# Side-chain changes in a nanobody against acylphosphatase

The nanobody covered a stretch of β-sheet on a eukaryotic acylphosphatase, together with nearby loops and the N-terminus. This surface mixed polar and charged side chains with exposed hydrophobic ones.

Target sequence: MQPASLPYQHITFEVFGRVQGVFFRKHTQRRAAELGLVGWVRNAEHGSVQGEAQGARDAIEAMKIWLRTKGSPKSRIDRCDIIDMPPTQQLSFDAFEVVK

Starting nanobody: QVQLVESGGGSVQAGGSLRLSCAASGRTDGIRVVAWFRQAPGKERENVAVIDLLEGTWYYAESVKGRFTISRDNAKNTVYLQMNSLKPEDTAVYYCAAIDQWLLLGGKPPFSYYWGQGTQVTVSS

The predicted pose of the binder on its target:
Amino acid sequence: MQPASLPYQHITFEVFGRVQGVFFRKHTQRRAAELGLVGWVRNAEHGSVQGEAQGARDAIEAMKIWLRTKGSPKSRIDRCDIIDMPPTQQLSFDAFEVVK
Amino acid sequence: QVQLVESGGGSVQAGGSLRLSCAASGRTDGIRVVAWFRQAPGKERENVAVIDLLEGTWYYAESVKGRFTISRDNAKNTVYLQMNSLKPEDTAVYYCAAIDQWLLLGGKPPFSYYWGQGTQVTVSS
Repeated sequence: MQPASLPYQHITFEVFGRVQGVFFRKHTQRRAAELGLVGWVRNAEHGSVQGEAQGARDAIEAMKIWLRTKGSPKSRIDRCDIIDMPPTQQLSFDAFEVVK
Repeated sequence: QVQLVESGGGSVQAGGSLRLSCAASGRTDGIRVVAWFRQAPGKERENVAVIDLLEGTWYYAESVKGRFTISRDNAKNTVYLQMNSLKPEDTAVYYCAAIDQWLLLGGKPPFSYYWGQGTQVTVSS
């Protein structure tokens, strides 16, 4: 069993639906920055949006809700797969970036 | 491509145990993370356990801590979920998923989620 109180949660996510061509990535970056999260987001070849996020537990939980239920104004979220990765002692990214 | 096949599901009484297997085939040398999910009728899919195959670290959902153990057999490209002290609320279809991701430590995307077909676990009281 890992130590229970490492400071940063870490997730991967993939969002399916009408999520490309609707500024989803830009709004994801904006929301992540508001929450103090680091990581990245991109469009995947098969039409989904995928990424990683790291940060404080409360911020990560808020981000999960946003990814599952809100998204960008013109998006439609049909499914959101989130993997809760092992928590980390340090952040792996400097900011939250949109990636090609 | 990666194909994932779950096995080991079945019916048991509460308090019993089952071991699920997630066997990977195809281009498996890039798989870094394997996760177990479950989905009960009328509920959203829940991430129950994750193993990072490179770092040897893991995650467990609070609902299964102390009862479930994720492990691997490197020689067989297989990850296991040992489920002990099973409860009726553990009844669900269990899926394994994999990420071919070396990028979690500063690499670049893309990554893909690969999913198995699922295996039913039923726990009766």

All structures and binding outcomes were predicted by computation, and none was measured. Residues are numbered sequentially along each chain, without an antibody numbering scheme. Each design was built on and compared with the best so far, called the reference.

## Y59R

Introduced into the starting binder, Y59R improved predicted binding. In CDR2, Tyr59 had only rested against the target's Asp84. Arginine kept that contact, extended along Met85 and Pro86, and hydrogen-bonded to Gln9 and the Met85 backbone. Its reach and polar tip probably suited this strand-to-loop junction, and it was carried forward.

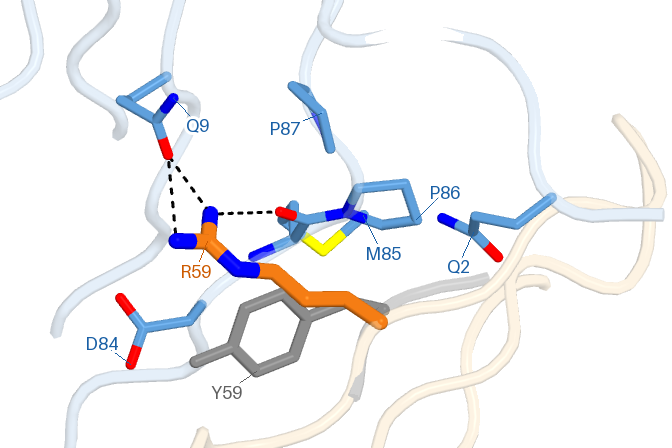
Y59R near target Gln9 and Asp84 to Pro87, with the old side chain gray, the new one orange and target residues blue. These views use one predicted model apiece and draw its polar contacts as dashes; only those that persist from model to model count as bonds in the text.

## D52S+T57V

With D52S+T57V, predicted engagement fell below that of the reference. In CDR2, Asp52 had grazed the target's Met85 and Pro86, and Thr57 had packed on Pro86. The variant could not be placed reliably, so neither change could be singled out, and both were discarded.

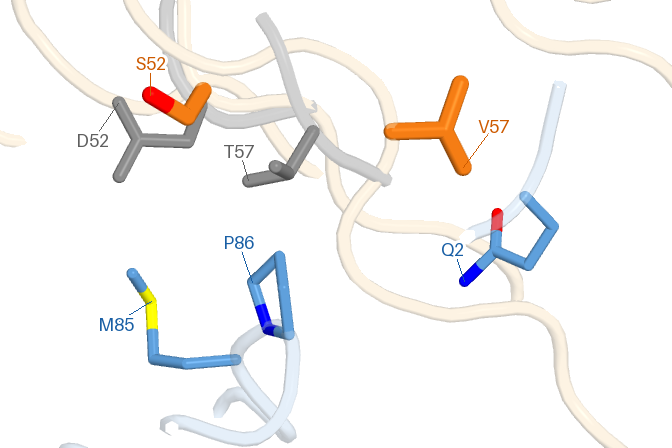
D52S+T57V laid onto the earlier pose, near target Gln2, Met85 and Pro86.

## L105W

Compared with the reference, the binder carrying L105W showed about the same predicted affinity. Leucine and tryptophan at this CDR3 position both merely brushed the target's Glu52, so the larger ring apparently found little to grip. Leu105 stayed.

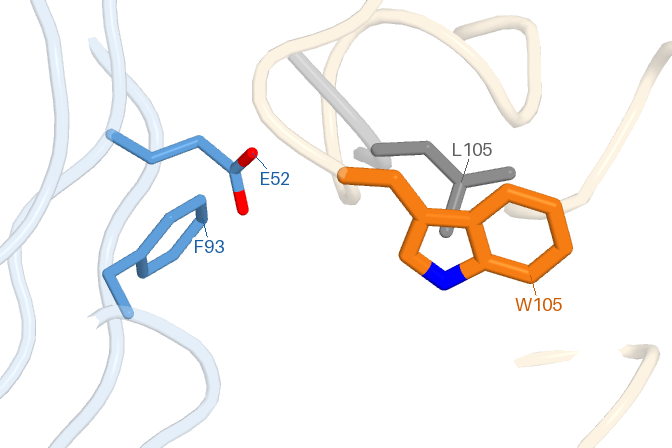
L105W near target Glu52 and Phe93.

## T57I+I99V

T57I+I99V was a setback for predicted binding. Ile57 met the target's Pro86 as threonine had. In CDR3, Ile99 had packed on the target's Thr12 and Ile83, whereas the shorter valine scarcely reached Ile83, and the binder's Phe111 lost its packing on Gln50. Looser packing was a plausible cause, although either change could have contributed. Neither was kept.

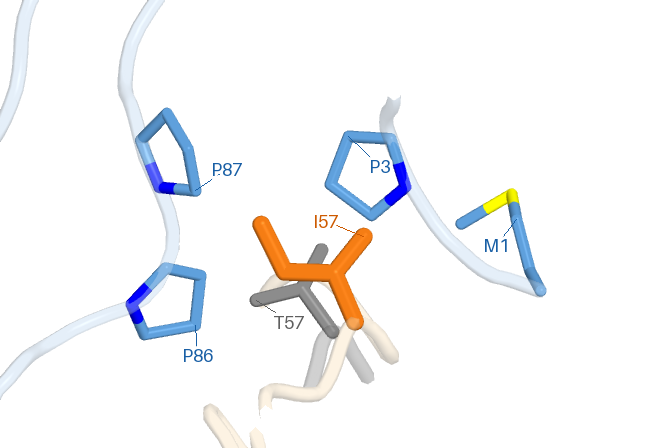
T57I near target Met1, Pro3, Pro86 and Pro87.

## A35L

Modelled engagement with A35L was comparable to the reference. Despite its size, leucine at this CDR1 position made less contact with the target's Ile83 than alanine had. The binder's Asn47 lost its hydrogen bond to the Asp84 backbone, while its Phe111 gained packing on Thr12. The bulk seemed only to redistribute contacts, and Ala35 remained.

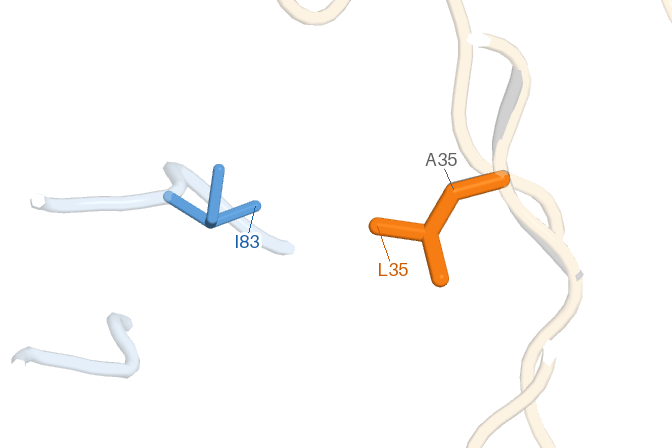
A35L near target Ile83, with the old binder laid onto the new pose.

## T57S

Relative to the reference, the binder carrying T57S gained predicted affinity. Serine still packed on the target's Pro86, while the binder's Leu104 lost contact with Met85. The contacts did not explain the gain, though a smaller side chain may have fitted more easily beside the proline. This design became the reference.

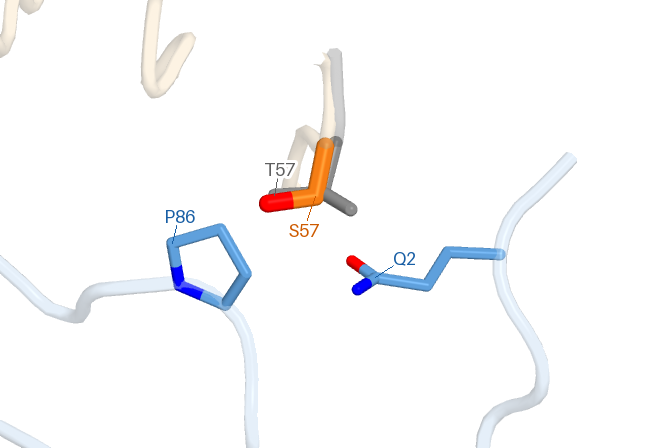
T57S near target Gln2 and Pro86.

## L104F

L104F was a neutral change for predicted binding. Leu104 in CDR3 had packed on the target's Glu52, whereas phenylalanine found no lasting partner. The binder also lost its Glu44 salt bridge to Arg68 and its Tyr113 contacts with Asp81. These interactions appeared dispensable here, and the change was not adopted.

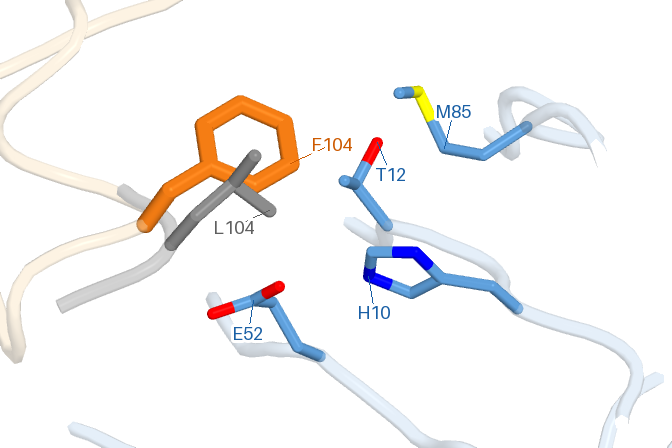
L104F near target His10, Thr12, Glu52 and Met85.

## W58T+Y113I

W58T+Y113I sharply reduced predicted engagement. Tyr113 in CDR3 had hydrogen-bonded to the target's Thr12 side chain and the backbone of Thr12, Phe13 and Asp81, while packing on Glu14, Asp81 and Ile83. Isoleucine, lacking both ring and hydroxyl, only grazed Glu14. Position 58 in CDR2 skimmed Pro86 before and after, but the binder's Arg59 lost its packing on Met85 and Pro86. The pair was rejected.

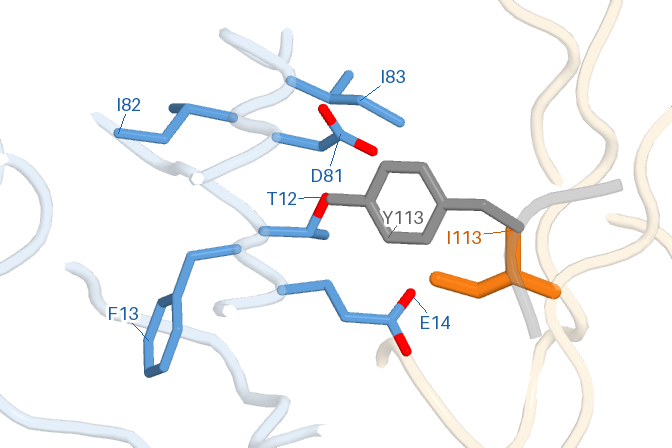
Y113I near target Thr12 to Glu14 and Asp81 to Ile83.

## Y113I

Against the same reference, the binder carrying Y113I alone lost predicted affinity. The tyrosine's hydrogen bonds and packing across the target's strands again disappeared, which probably accounted for the decline. The loss was smaller than with the pair, suggesting that W58T had added a cost. Tyr113 was retained.

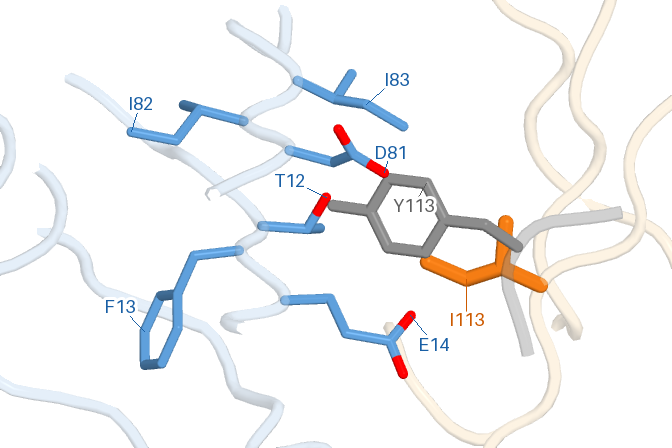
Y113I on its own, near target Thr12 to Glu14 and Asp81 to Ile83.

## V50E

Introduced into the reference, V50E was a severe setback for predicted binding. Val50 in CDR2 had sat against the target's hydrophobic Ile83, Met85 and Pro86, and the variant yielded no dependable pose. Burying a carboxylate there, close to the target's Asp84, was probably too costly. Valine stayed.

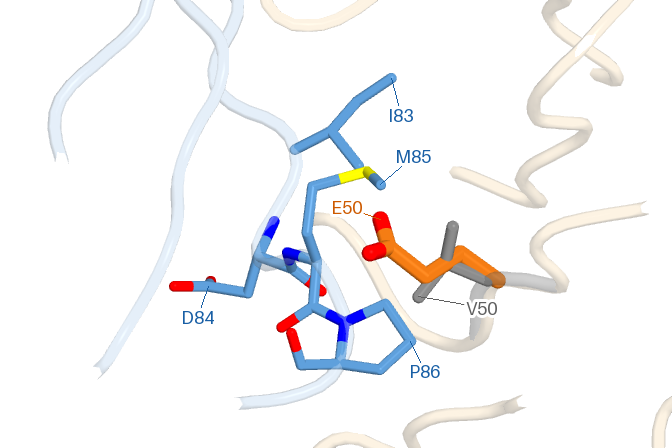
V50E laid onto the earlier pose, near target Ile83 to Pro86.

## S57E+F111L

Computed engagement declined with S57E+F111L. Glu57 still packed on the target's Pro86. In CDR3, Leu111 preserved the backbone hydrogen bond to the target's Gln50 and added packing on Trp40 and Gln50, while the binder's Tyr113 lost its contacts with Asp81. The contacts did not show which change was responsible, and both were dropped.

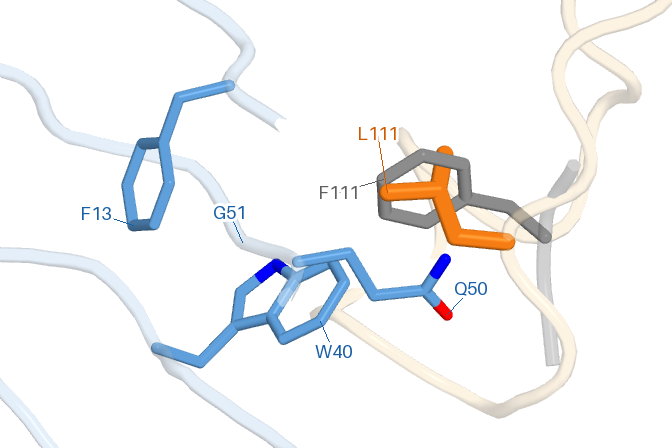
F111L near target Phe13, Trp40, Gln50 and Gly51.

## S57Y

In comparison to the reference, the binder carrying S57Y showed a large loss of predicted affinity. Tyrosine reached the target's Gln2 as well as Pro86, but the binder's Asn47 and Val50 came away from Ile83. Although other contacts formed, the bulky ring may have displaced the binder from that hydrophobic residue. Ser57 was kept.

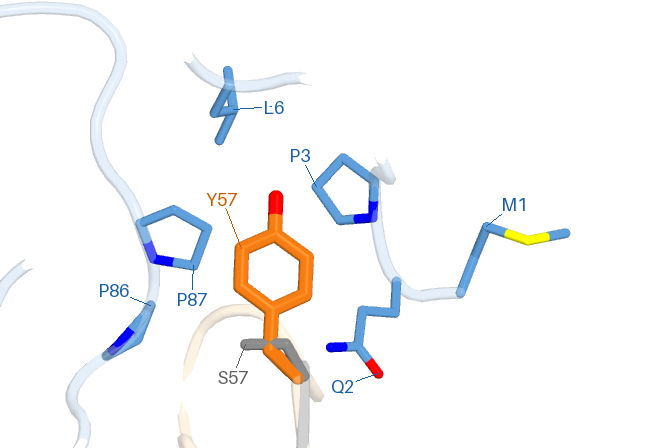
S57Y near target Gln2, Pro86 and their neighbors, with the old binder laid onto the new pose.

## R59Y

The reversion R59Y weakened predicted binding. Tyrosine again touched only the target's Asp84, giving up the hydrogen bonds to Gln9 and the Met85 backbone and the packing on Met85 and Pro86. This supported the earlier reading of arginine's role, and Arg59 remained.

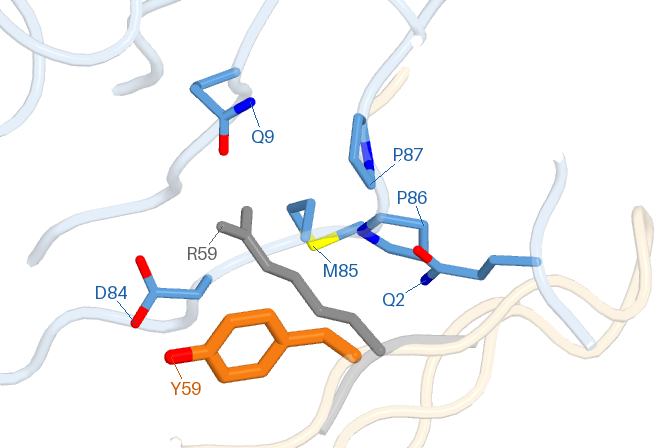
R59Y near target Gln9 and Asp84 to Pro87.

## R59K+I99M

With R59K+I99M, predicted engagement was lower than for the reference. Lysine kept the packing and the hydrogen bond to the target's Gln9 and formed a salt bridge with Asp84, but lost the bond to the Met85 backbone. Met99 packed on the target's Thr12 and Ile83 as isoleucine had. Positive charge may not have been enough at position 59, although the methionine could equally have been at fault. Neither was adopted.

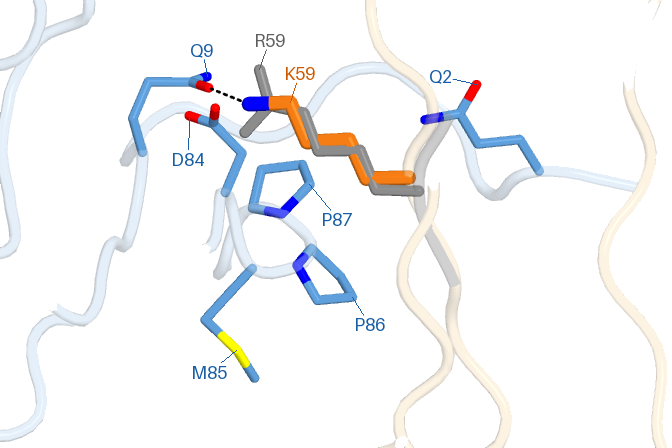
R59K near target Gln9 and Asp84 to Pro87.

## V33A

Compared with the reference, the binder carrying V33A showed higher predicted affinity. Alanine in CDR1 still packed on the target's Met85, but the pose shifted. The binder's Arg32, Asp52 and Trp58 gained packing on Met85, Pro86 and Gln2, respectively, while its Asn47 and Val50 left Ile83. The smaller side chain perhaps let the binder settle against the Met85 loop, and it was carried forward.

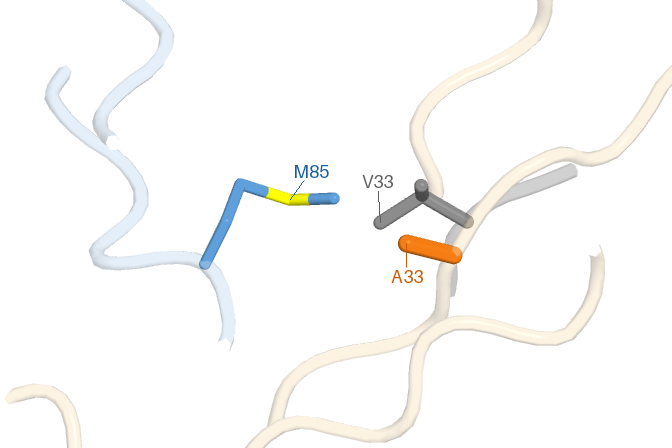
V33A beside target Met85.

## D52A+P110S

D52A+P110S was an improvement for predicted binding. Ala52 kept contact with the target's Pro86, though not Met85, and removed a charge from beside these nonpolar residues. In CDR3, Pro110 had packed on the target's Arg42, whereas serine hydrogen-bonded to Arg42 and Gln50. Both changes made chemical sense, but neither was tested alone. They entered the reference together.

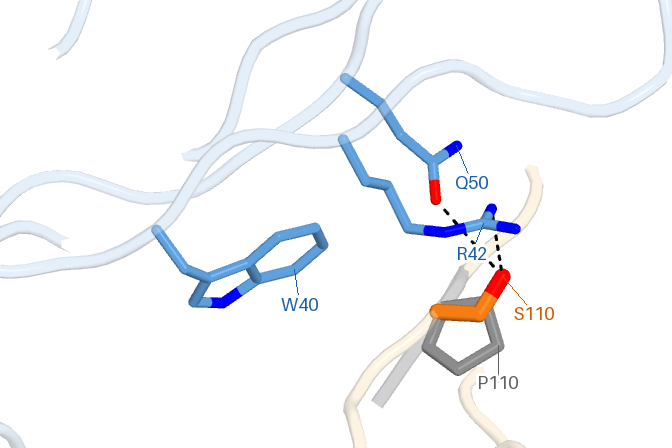
P110S near target Trp40, Arg42 and Gln50.

## F111L

F111L greatly reduced modelled engagement. Phe111 by then packed on the target's Thr12, Trp40, Gln50 and Gly51. Leucine kept the backbone hydrogen bond to Gln50 but packed only on Thr12 and Trp40. The flat ring probably covered this part of the sheet better than a branched chain could, and it was retained.

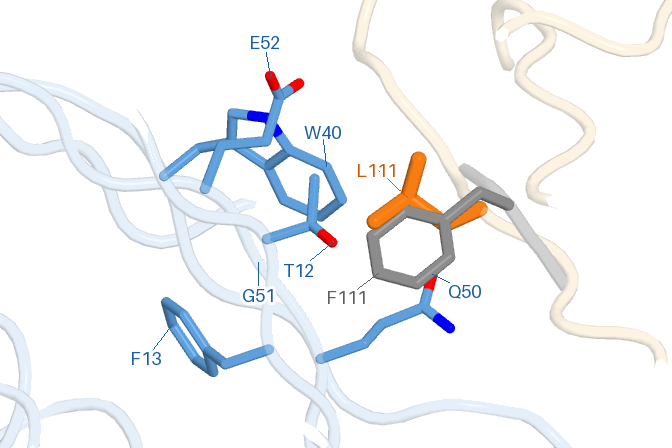
F111L near target Thr12, Trp40, Gln50 and Gly51.

## The final design

The best design combined V33A, D52A, T57S, Y59R and P110S. Its interface was modelled with confidence, and its predicted binding was far better than that of the starting nanobody.

Final sequence: QVQLVESGGGSVQAGGSLRLSCAASGRTDGIRAVAWFRQAPGKERENVAVIALLEGSWRYAESVKGRFTISRDNAKNTVYLQMNSLKPEDTAVYYCAAIDQWLLLGGKPSFSYYWGQGTQVTVSS

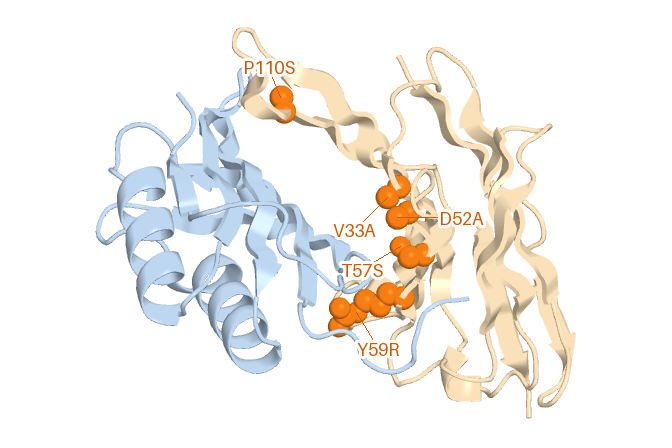
The final complex, with the target pale blue, the binder pale orange and the changed side chains as orange spheres.

## What the target favored

On the target's sheet, the predictions favored two aromatic binder residues: Phe111 over Trp40, Gln50 and Gly51, and Tyr113 hydrogen-bonding to Thr12 and the Phe13 backbone. Aliphatic replacements were costly at both. Serine at binder position 110 supplied a polar partner for Arg42 and Gln50, although its benefit was seen only together with Ala52.

Along the target's Ile83 to Pro86 segment, the predictions favored small binder residues at 33 and 57, hydrophobic valine at 50, and arginine at 59 reaching Gln9. Ile99 was never bettered, but was changed only in pairs. They argued against an acidic residue at 50 and a bulky ring at 57, while larger side chains at 35, 104 and 105 brought no expected gain.